# Nanobody variants against a Streptomyces SRPBCC family protein

Target, an SRPBCC family protein from Streptomyces: MWETTKTAETTAAPQAVWSRYEDPTTWPSWNPELVAVDRQGPFATGTTGTVTNEGQPAMPFTLVSVDEGKGFTMETQPGGGLIAQSICSLTPLDNGGTLISHTMRLDGPPADQVGAAQGPAFAASLDKGVKELAELATR

Starting nanobody, numbered sequentially along the chain: QVQLQESGGGLVQAGGSLRLSCAASGSYSSTAVMTWYRQAPGKQREWVATMGPDGSTKYASSVEGRFTLSRDNAKNTVYLQMNSLKPEDTAVYYCNLLEGLRAYWGQGTQVTVSS

The two are predicted to dock like this:
């Protein structure tokens, strides 16, 4: 198992950030290489769908947990035996803003080898994405 | 863009050996991870073995001790040496390259082990 967590603060209220998670059309704006999200149901635990990265076939996902207004976990299998989870959470700040936390977790047979080889790149991409969401949520 | 080409499949008697090759071409990171999968008719794809860029190897328990990964960096090729083959090893074998959560697949090579 391998994982990394990146955070960013925003002046946007938690509900404003949450509304972007609920709207799959906003996801490419803070997820590098993501082209499309097709959620087949409500933004709720158990809902499935597909995500499509640039130059790749659509990949199934499951929302393994959704705690409305507070956080969610999305699970995919990107290939090669990997199990990938995106774990997103929101914490209210005293100033009315939000602390956004995004965790990327890898499991499955190749996870340790992928994490050792590609972990720094994953962490950099995750950091860029959480900071972009923090900025975009204020608009 | 990455292209993967498997080769080395064929028909072999039980107890025999085959060596599969996965040749990679195109532009990809030196951090890419190479994995072999197999799929028998009517079955789910099964993980076989993974080679990390540092040369580390992992094998499924069903093949450990019989299959061996190696690499020729000059040819950008990973090999799967398959010894002591059994009829249950019959499958299409696919190589996979993982880079940045992007998966690239070859077309597969058929391995058939007769009794």
């Amino acid at each position: 198992m391998w994982e990394t967590t990146k955070t960013a603060e925003t002046t946007a209220a938690p509900q404003a950030v949450w509304s972007r998670y609920e709207d799959p059309t906003t996801w490419p704006s803070w997820n590098p290489e993501l082209v499309a999200v097709d959620r087949q149901g409500p933004f709720a635990t158990g809902t499935t769908g597909t995500v499509t990265n640039e130059g790749q076939p659509a990949m199934p996902f499951t929302l393994v947990s959704v705690d409305e207004g507070k956080g969610f976990t999305m699970e995919t299998q990107p290939g090669g035996g990997l199990i990938a989870q995106s774990i997103c959470s929101l914490t209210p700040l005293d100033n009315g803003g939000t602390l956004i936390s995004h965790t990327m977790r890898l499991d499955g047979p190749p996870a340790d080898q992928v994490g050792a080889a590609q972990g720094p790149a994953f962490a950099a991409s995750l950091d860029k994405g959480v900071k972009e969401l923090a900025e975009l949520a204020t608009r | 863009q990455v292209q993967l080409q498997e080769s080395g499949g064929g028909l072999v008697q039980a107890g025999g050996s085959l060596r599969l090759s996965c040749a990679a071409s195109g532009s990809y990171s030196s951090t890419a991870v190479m994995t072999w999968y197999r799929q028998a008719p009517g079955k789910q794809r099964e993980w076989v073995a993974t080679m990390g860029p540092d040369g580390s190897t992992k094998y499924a328990s069903s093949v450990e001790g019989r299959f061996t990964l190696s690499r020729d960096n000059a040819k950008n090729t990973v090999y799967l040496q398959m010894n002591s083959l059994k009829p249950e090893d019959t499958a299409v074998y696919y190589c996979n390259l993982l880079e940045g959560l992007r998966a690239y697949w070859g077309q597969g090579t058929q391995v058939t082990v007769s009794s």

All structures and binding effects here are model predictions, not experimental findings.

## 1. L98I/G100R

In the binder's CDR3, Leu98 rests on target Gly79 and Leu82, and both it and Gly100 make backbone hydrogen bonds to target Gln118. Does L98I/G100R leave the starting design's predicted affinity intact?

Predicted affinity actually increases, and this variant becomes the reference. Ile98 touches target Gly80, Leu82, Pro110 and Val114, both backbone bonds survive, and binder Leu101 now reaches target Leu106. Branched isoleucine may fit this nonpolar patch better, although the two substitutions cannot be credited separately.

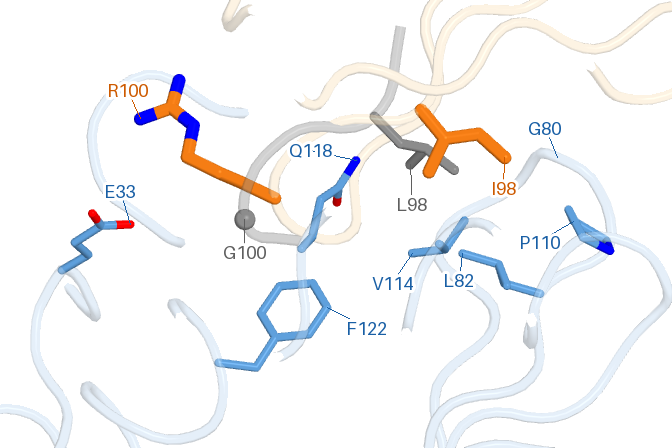
L98I/G100R near target Leu82, Pro110, Val114 and Gln118, with old side chains gray, new ones orange and target residues blue. Here and below, any dashes link polar atoms that lie close in one sampled model; only those that persist from model to model count as bonds in the text.

## 2. A103V

Binder Ala103, in CDR3, lies against target Gly79 and shares a backbone hydrogen bond with Pro78. Is the A103V variant predicted to be a poorer binder than the reference?

No, it is about equivalent, and the reference stays. Val103 touches both loop residues, but the hydrogen bond disappears, as does the contact between binder Ile98 and target Gly80. The gains and losses may cancel.

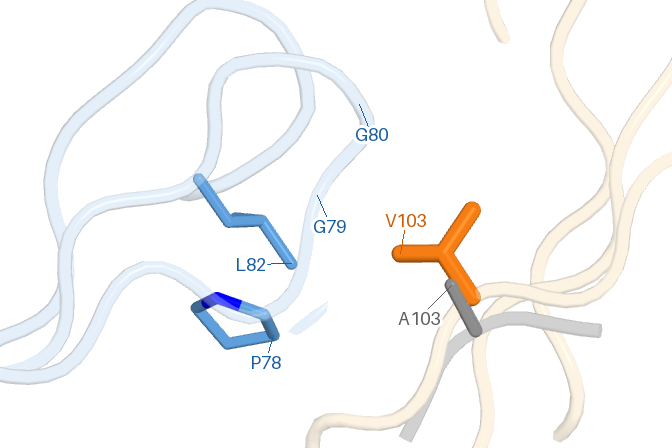
A103V beside target Pro78, Gly79, Gly80 and Leu82.

## 3. V33I

Binder Val33, in CDR1, sits against Gln113 and Val114 on a target helix. In which direction, if any, does V33I move predicted binding?

Downward, so valine is retained. Ile33 touches the same residues, and the contacts alone do not explain the decline. There may be too little room against the helix for an extra carbon.

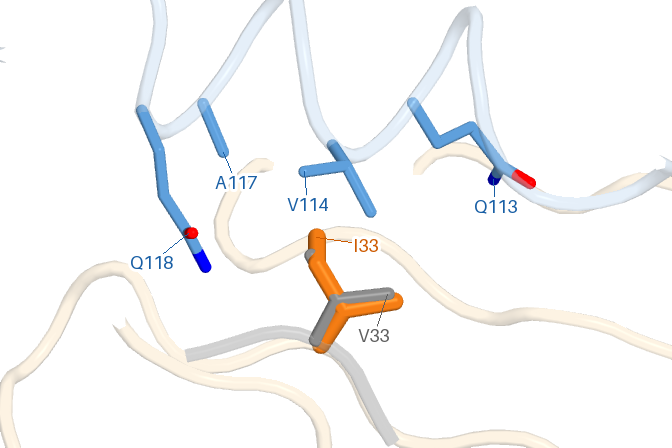
V33I with target Gln113, Val114, Ala117 and Gln118.

## 4. T31V/L101R

Binder Thr31, in CDR1, touches target Ala117 and makes a backbone hydrogen bond to Gln118. Leu101, in CDR3, nestles among target Pro78, Met104, Leu106 and Phe122. Does T31V/L101R give a stronger predicted binder, a weaker one or no change?

A far weaker one, which is discarded. Val31 preserves the threonine's contacts, whereas Arg101 abandons the hydrophobic pocket for a salt bridge with target Glu33. The emptied pocket is the likelier cause, though the pairing leaves this uncertain.

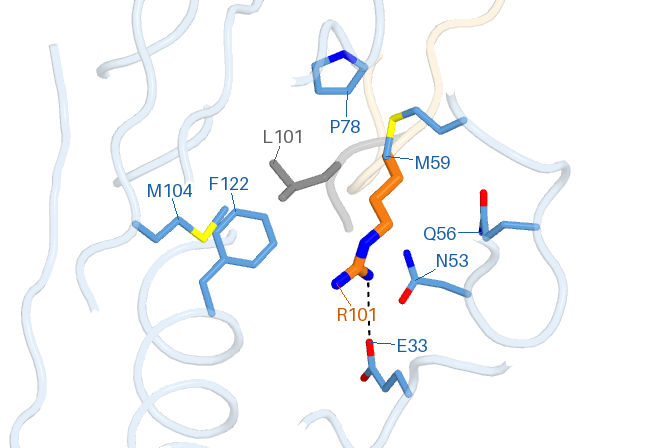
L101R with target Glu33, Pro78, Met104 and Phe122.

## 5. L101M

Binder Leu101 occupies the pocket formed by target Pro78, Met104, Leu106 and Phe122. Should L101M be considered a gain-of-binding variant in the model?

No, the predicted effect is neutral, and leucine stays. Met101 reaches the same pocket residues. Methionine is flexible, nonpolar and close to leucine in size, which probably lets it do the same job.

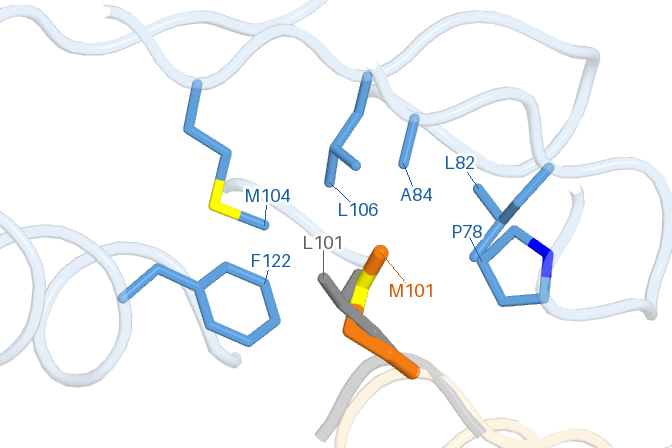
L101M among target Pro78, Met104, Leu106 and Phe122.

## 6. L101K

The pocket around binder Leu101 is nonpolar, lined by target Met104 and Leu106 from a strand, along with Pro78 and Phe122. Does L101K leave predicted affinity intact?

No, it drops, and the reference is unchanged. Lys101 still touches Pro78, Met104 and Phe122 but misses Leu106. Its hydrocarbon stem can imitate leucine, but its charged tip is probably costly to take out of water without a partner.

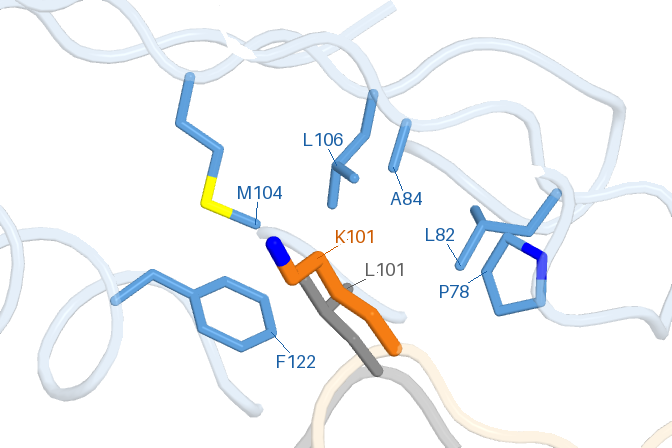
L101K with target Pro78, Met104, Leu106 and Phe122.

## 7. V33P/L101A

Binder Val33 meets target Gln113 and Val114, while Leu101 fills the pocket beside target Phe122. Is V33P/L101A expected to be a poorer binder than the reference?

Yes, far poorer, and it is set aside. No reliable bound arrangement emerges, so new contacts cannot be described. Alanine is presumably too short to fill the pocket, and proline may distort CDR1. Either or both could be responsible.

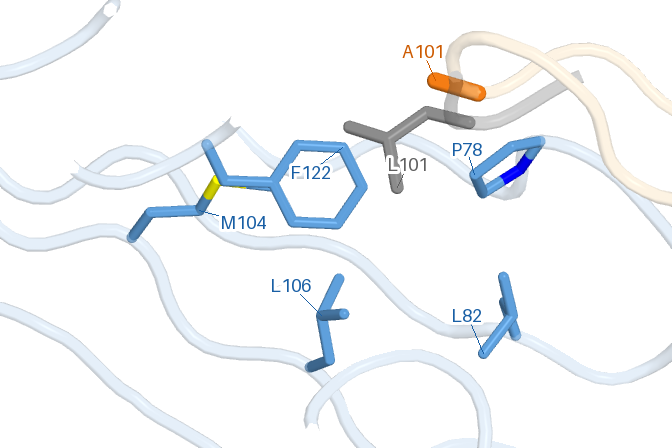
L101A laid onto the earlier design's pose, with target Pro78, Met104, Leu106 and Phe122.

## 8. E99N/A103R

In CDR3, binder Glu99 only grazes target Gln118, and Ala103 lies along target Pro78 and Gly79. Which way, if at all, does E99N/A103R shift modelled binding?

Sharply downward, so neither substitution is kept. Asn99 remains peripheral. Arg103 touches Pro78 and makes a backbone hydrogen bond to target Gln56, but leaves Gly79. Binder Ile98 also loses target Gly80 and Pro110, and Leu101 loses Leu106. The pair seems to unsettle CDR3's nonpolar packing, and a new salt bridge from binder Arg102 to target Glu33 does not compensate.

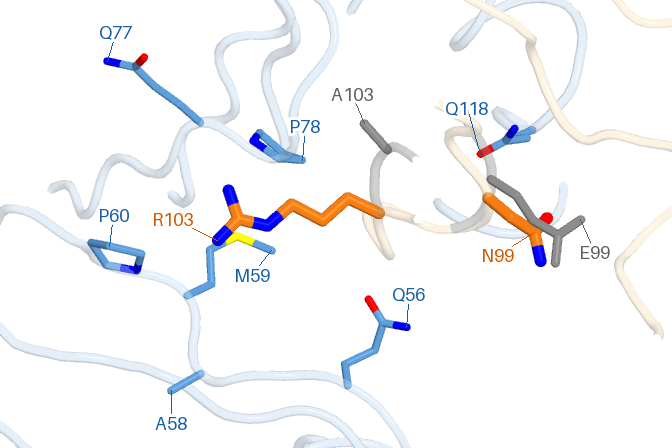
E99N/A103R with target Gln56, Pro78 and Gln118.

## 9. N96T

Binder Asn96, at the start of CDR3, brushes target Gly80. Does N96T belong with the stronger predicted binders, the weaker ones or the unchanged?

The unchanged, and the reference stands. Thr96 makes no consistent contact with the target, suggesting that the asparagine's light touch contributes little.

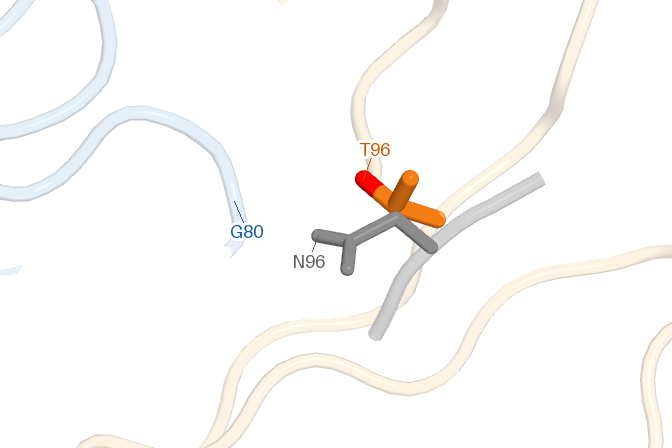
N96T near target Gly80.

## 10. T50G/E99D

Binder Thr50, in CDR2, presses on target Pro110 and Gln113 and makes a backbone hydrogen bond to the latter. Glu99 skims target Gln118. Is T50G/E99D a predicted gain-of-binding variant?

Yes, and it becomes the new reference. Gly50 gives up the packing but keeps the backbone bond, while Asp99 stays marginal. Binder Ser56 loses one hydrogen bond to Gln113, and Lys58 gains a salt bridge with target Asp112.

That bridge also appears with the neutral L101M and N96T, so it is unlikely to be the whole explanation. Removing the threonine may let the helix settle closer, but the effect of Asp99 cannot be separated out.

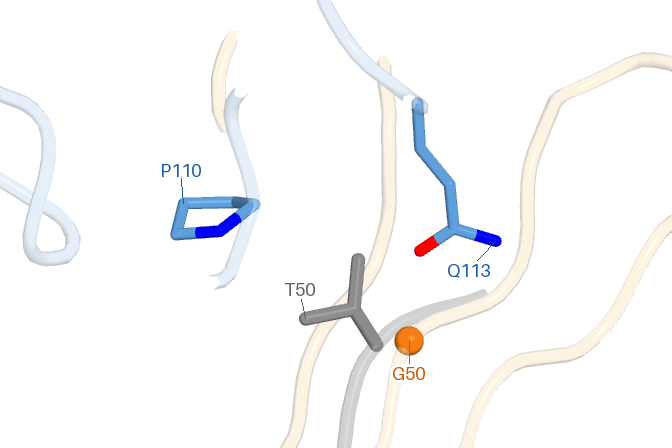
T50G beside target Pro110 and Gln113.

## 11. V33S/D99Q

Binder Val33 contacts target Gln113 and Val114, and Asp99 sits at the fringe of target Gln118. Does predicted affinity survive V33S/D99Q intact?

No, it falls steeply, and the variant is dropped. Ser33 and Gln99 make only glancing contacts, and binder Thr31 loses its hold on target Ala117 and Gln118. Small, polar serine probably supports CDR1 against the helix less well than valine, although Gln99 may share responsibility.

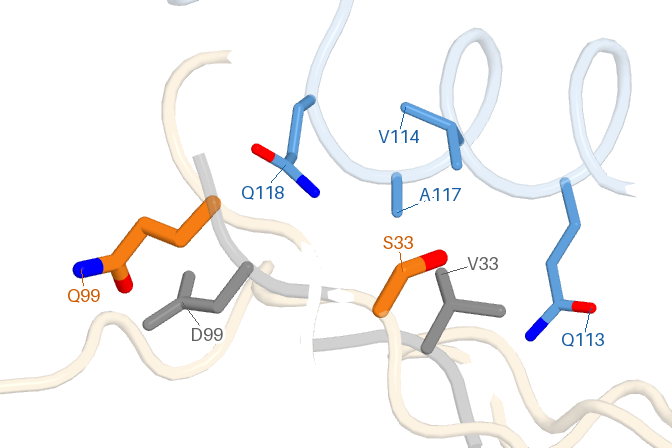
V33S/D99Q with target Gln113, Val114, Ala117 and Gln118.

## 12. I98H/R100G

Binder Ile98 spans target Gly80, Leu82, Pro110 and Val114, and both it and Arg100 bond to target Gln118 through the backbone. Is I98H/R100G a poorer predicted binder than the reference?

Yes, much poorer, so Ile98 and Arg100 remain. The backbone bonds persist, but His98 misses Leu82 and binder Leu101 loses target Leu106. A flat, polar ring may suit this patch badly. The Leu106 contact was also absent in the starting design, which had Gly100, so the return to glycine could matter too.

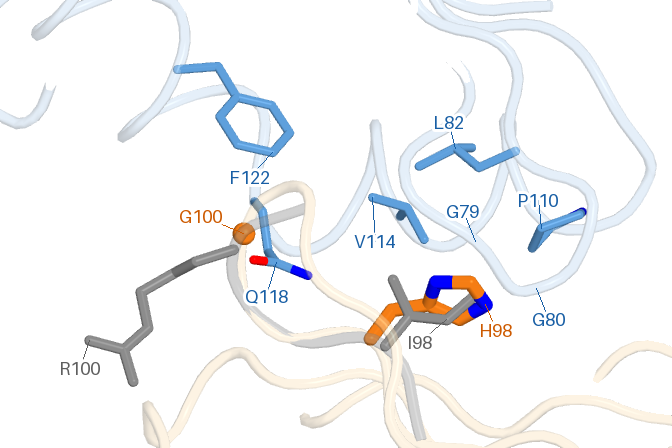
I98H/R100G with target Gly80, Leu82, Pro110, Val114 and Gln118.

## 13. S56G/I98V

Binder Ser56, in CDR2, makes a backbone hydrogen bond to target Gln113, while Ile98 links the target's Gly80 and Leu82 loop to Pro110 and Val114. What direction does predicted binding take with S56G/I98V?

Strongly downward, and the reference holds. Gly56 keeps its bond, as Val98 does with target Gln118, but the valine packs against Val114 alone. It appears too short to span the patch, though added flexibility from Gly56 may also contribute.

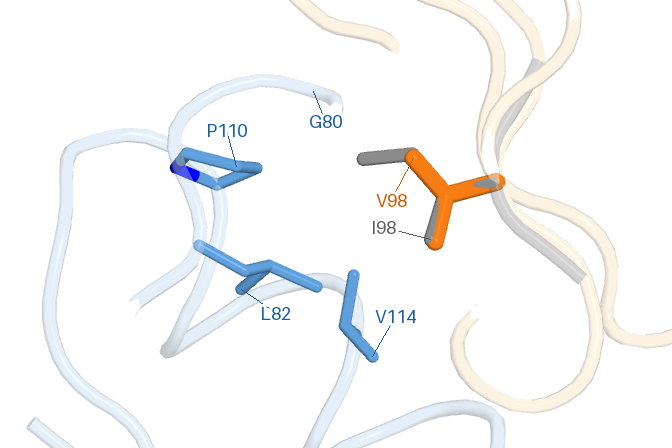
I98V with target Gly80, Leu82, Pro110 and Val114.

## 14. G50H/K58P

In CDR2, binder Gly50 has a backbone hydrogen bond to target Gln113, and Lys58 pairs with target Asp112. Is G50H/K58P predicted to bind more strongly, more weakly or about the same?

Much more weakly, and it is not carried forward. His50 touches target Pro109, Pro110 and Gln113 and hydrogen-bonds to the Pro109 backbone, while Pro58 touches Gln113. However, the salt bridge is gone, along with the backbone bonds from binder positions 50 and 56 to Gln113. Histidine may crowd the helix, and proline may disturb CDR2 as well as removing a charge.

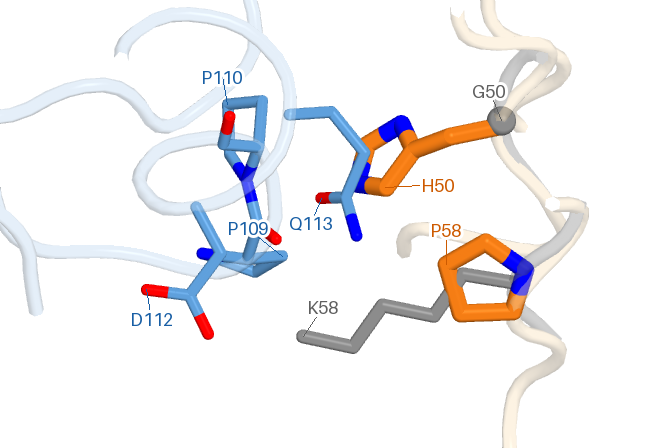
G50H/K58P with target Pro109, Pro110, Asp112 and Gln113.

## 15. A103L

In the current reference, binder Ala103 rests on target Gly79 alone. Does A103L count as a gain-of-binding variant in the predictions?

Yes, and it takes over as the reference. Leu103 covers both Pro78 and Gly79, although binder Leu101 loses Pro78, Ile98 loses Gly80 and Ser56 loses its bond to Gln113. Valine touched the same loop residues without benefit in an earlier reference, so leucine's longer reach may bury their surface more fully.

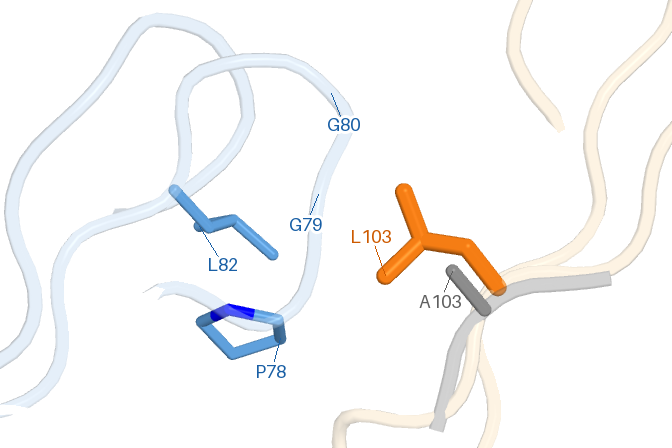
A103L beside target Pro78, Gly79, Gly80 and Leu82.

## 16. A32E/R102K

Binder Ala32, in CDR1, lightly touches target Gln118, and Arg102, in CDR3, skims the target loop of Gly55, Gln56 and Pro57. Does A32E/R102K preserve predicted affinity?

No, it drops, and the reference is kept. Glu32 still only brushes Gln118, while Lys102 settles against Gln56. These contacts do not account for the loss.

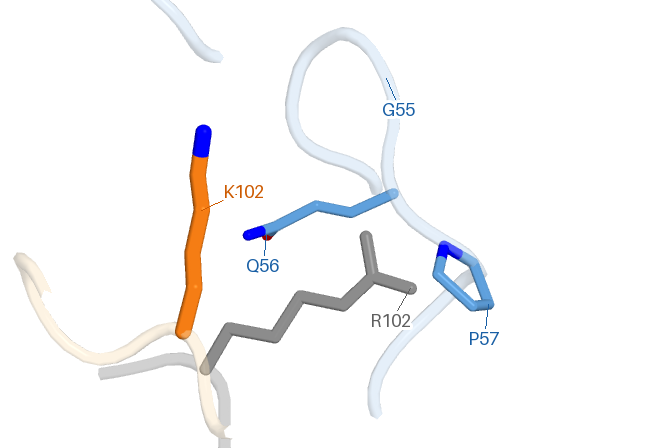
R102K with target Gly55, Gln56 and Pro57.

## What the target wants

The best design carries T50G/L98I/E99D/G100R/A103L. It is predicted to bind far better than the starting nanobody, with a confidently modelled interface.

Final sequence: QVQLQESGGGLVQAGGSLRLSCAASGSYSSTAVMTWYRQAPGKQREWVAGMGPDGSTKYASSVEGRFTLSRDNAKNTVYLQMNSLKPEDTAVYYCNLIDRLRLYWGQGTQVTVSS

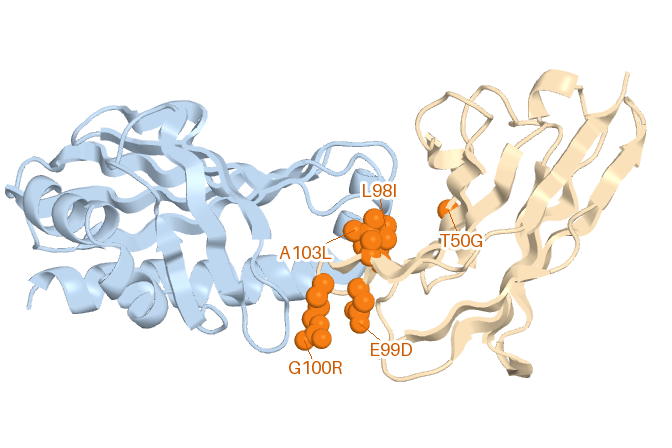
The final complex, with the target pale blue, the binder pale orange and side chains that differ from the start as orange spheres.

The predictions favor a well-fitted nonpolar CDR3. Binder position 101 suits leucine or methionine in the pocket of target Met104, Leu106 and Phe122. Position 98 does best with isoleucine spanning target Leu82, Pro110 and Val114, and position 103 with leucine over target Pro78 and Gly79.

Along the target helix, the predictions favor valine at binder position 33, glycine at 50 and lysine at 58 opposite Asp112. Backbone hydrogen bonds tie binder positions 31, 98 and 100 to Gln118, and position 50 to Gln113. In the framework, Tyr37 and Trp105 meet target Gly80, and Trp47 meets Pro109. Gly50, Ile98, Asp99 and Arg100 all arrive in pairs, so their individual value is uncertain.

The clearest things to avoid in the binder are a charge at 101 and extra bulk at 33. Paired substitutions also argue, less directly, against alanine at 101, valine or histidine at 98, serine or proline at 33, arginine at 103, histidine at 50 and proline at 58. New salt bridges do not rescue predicted binding when the nonpolar packing is lost.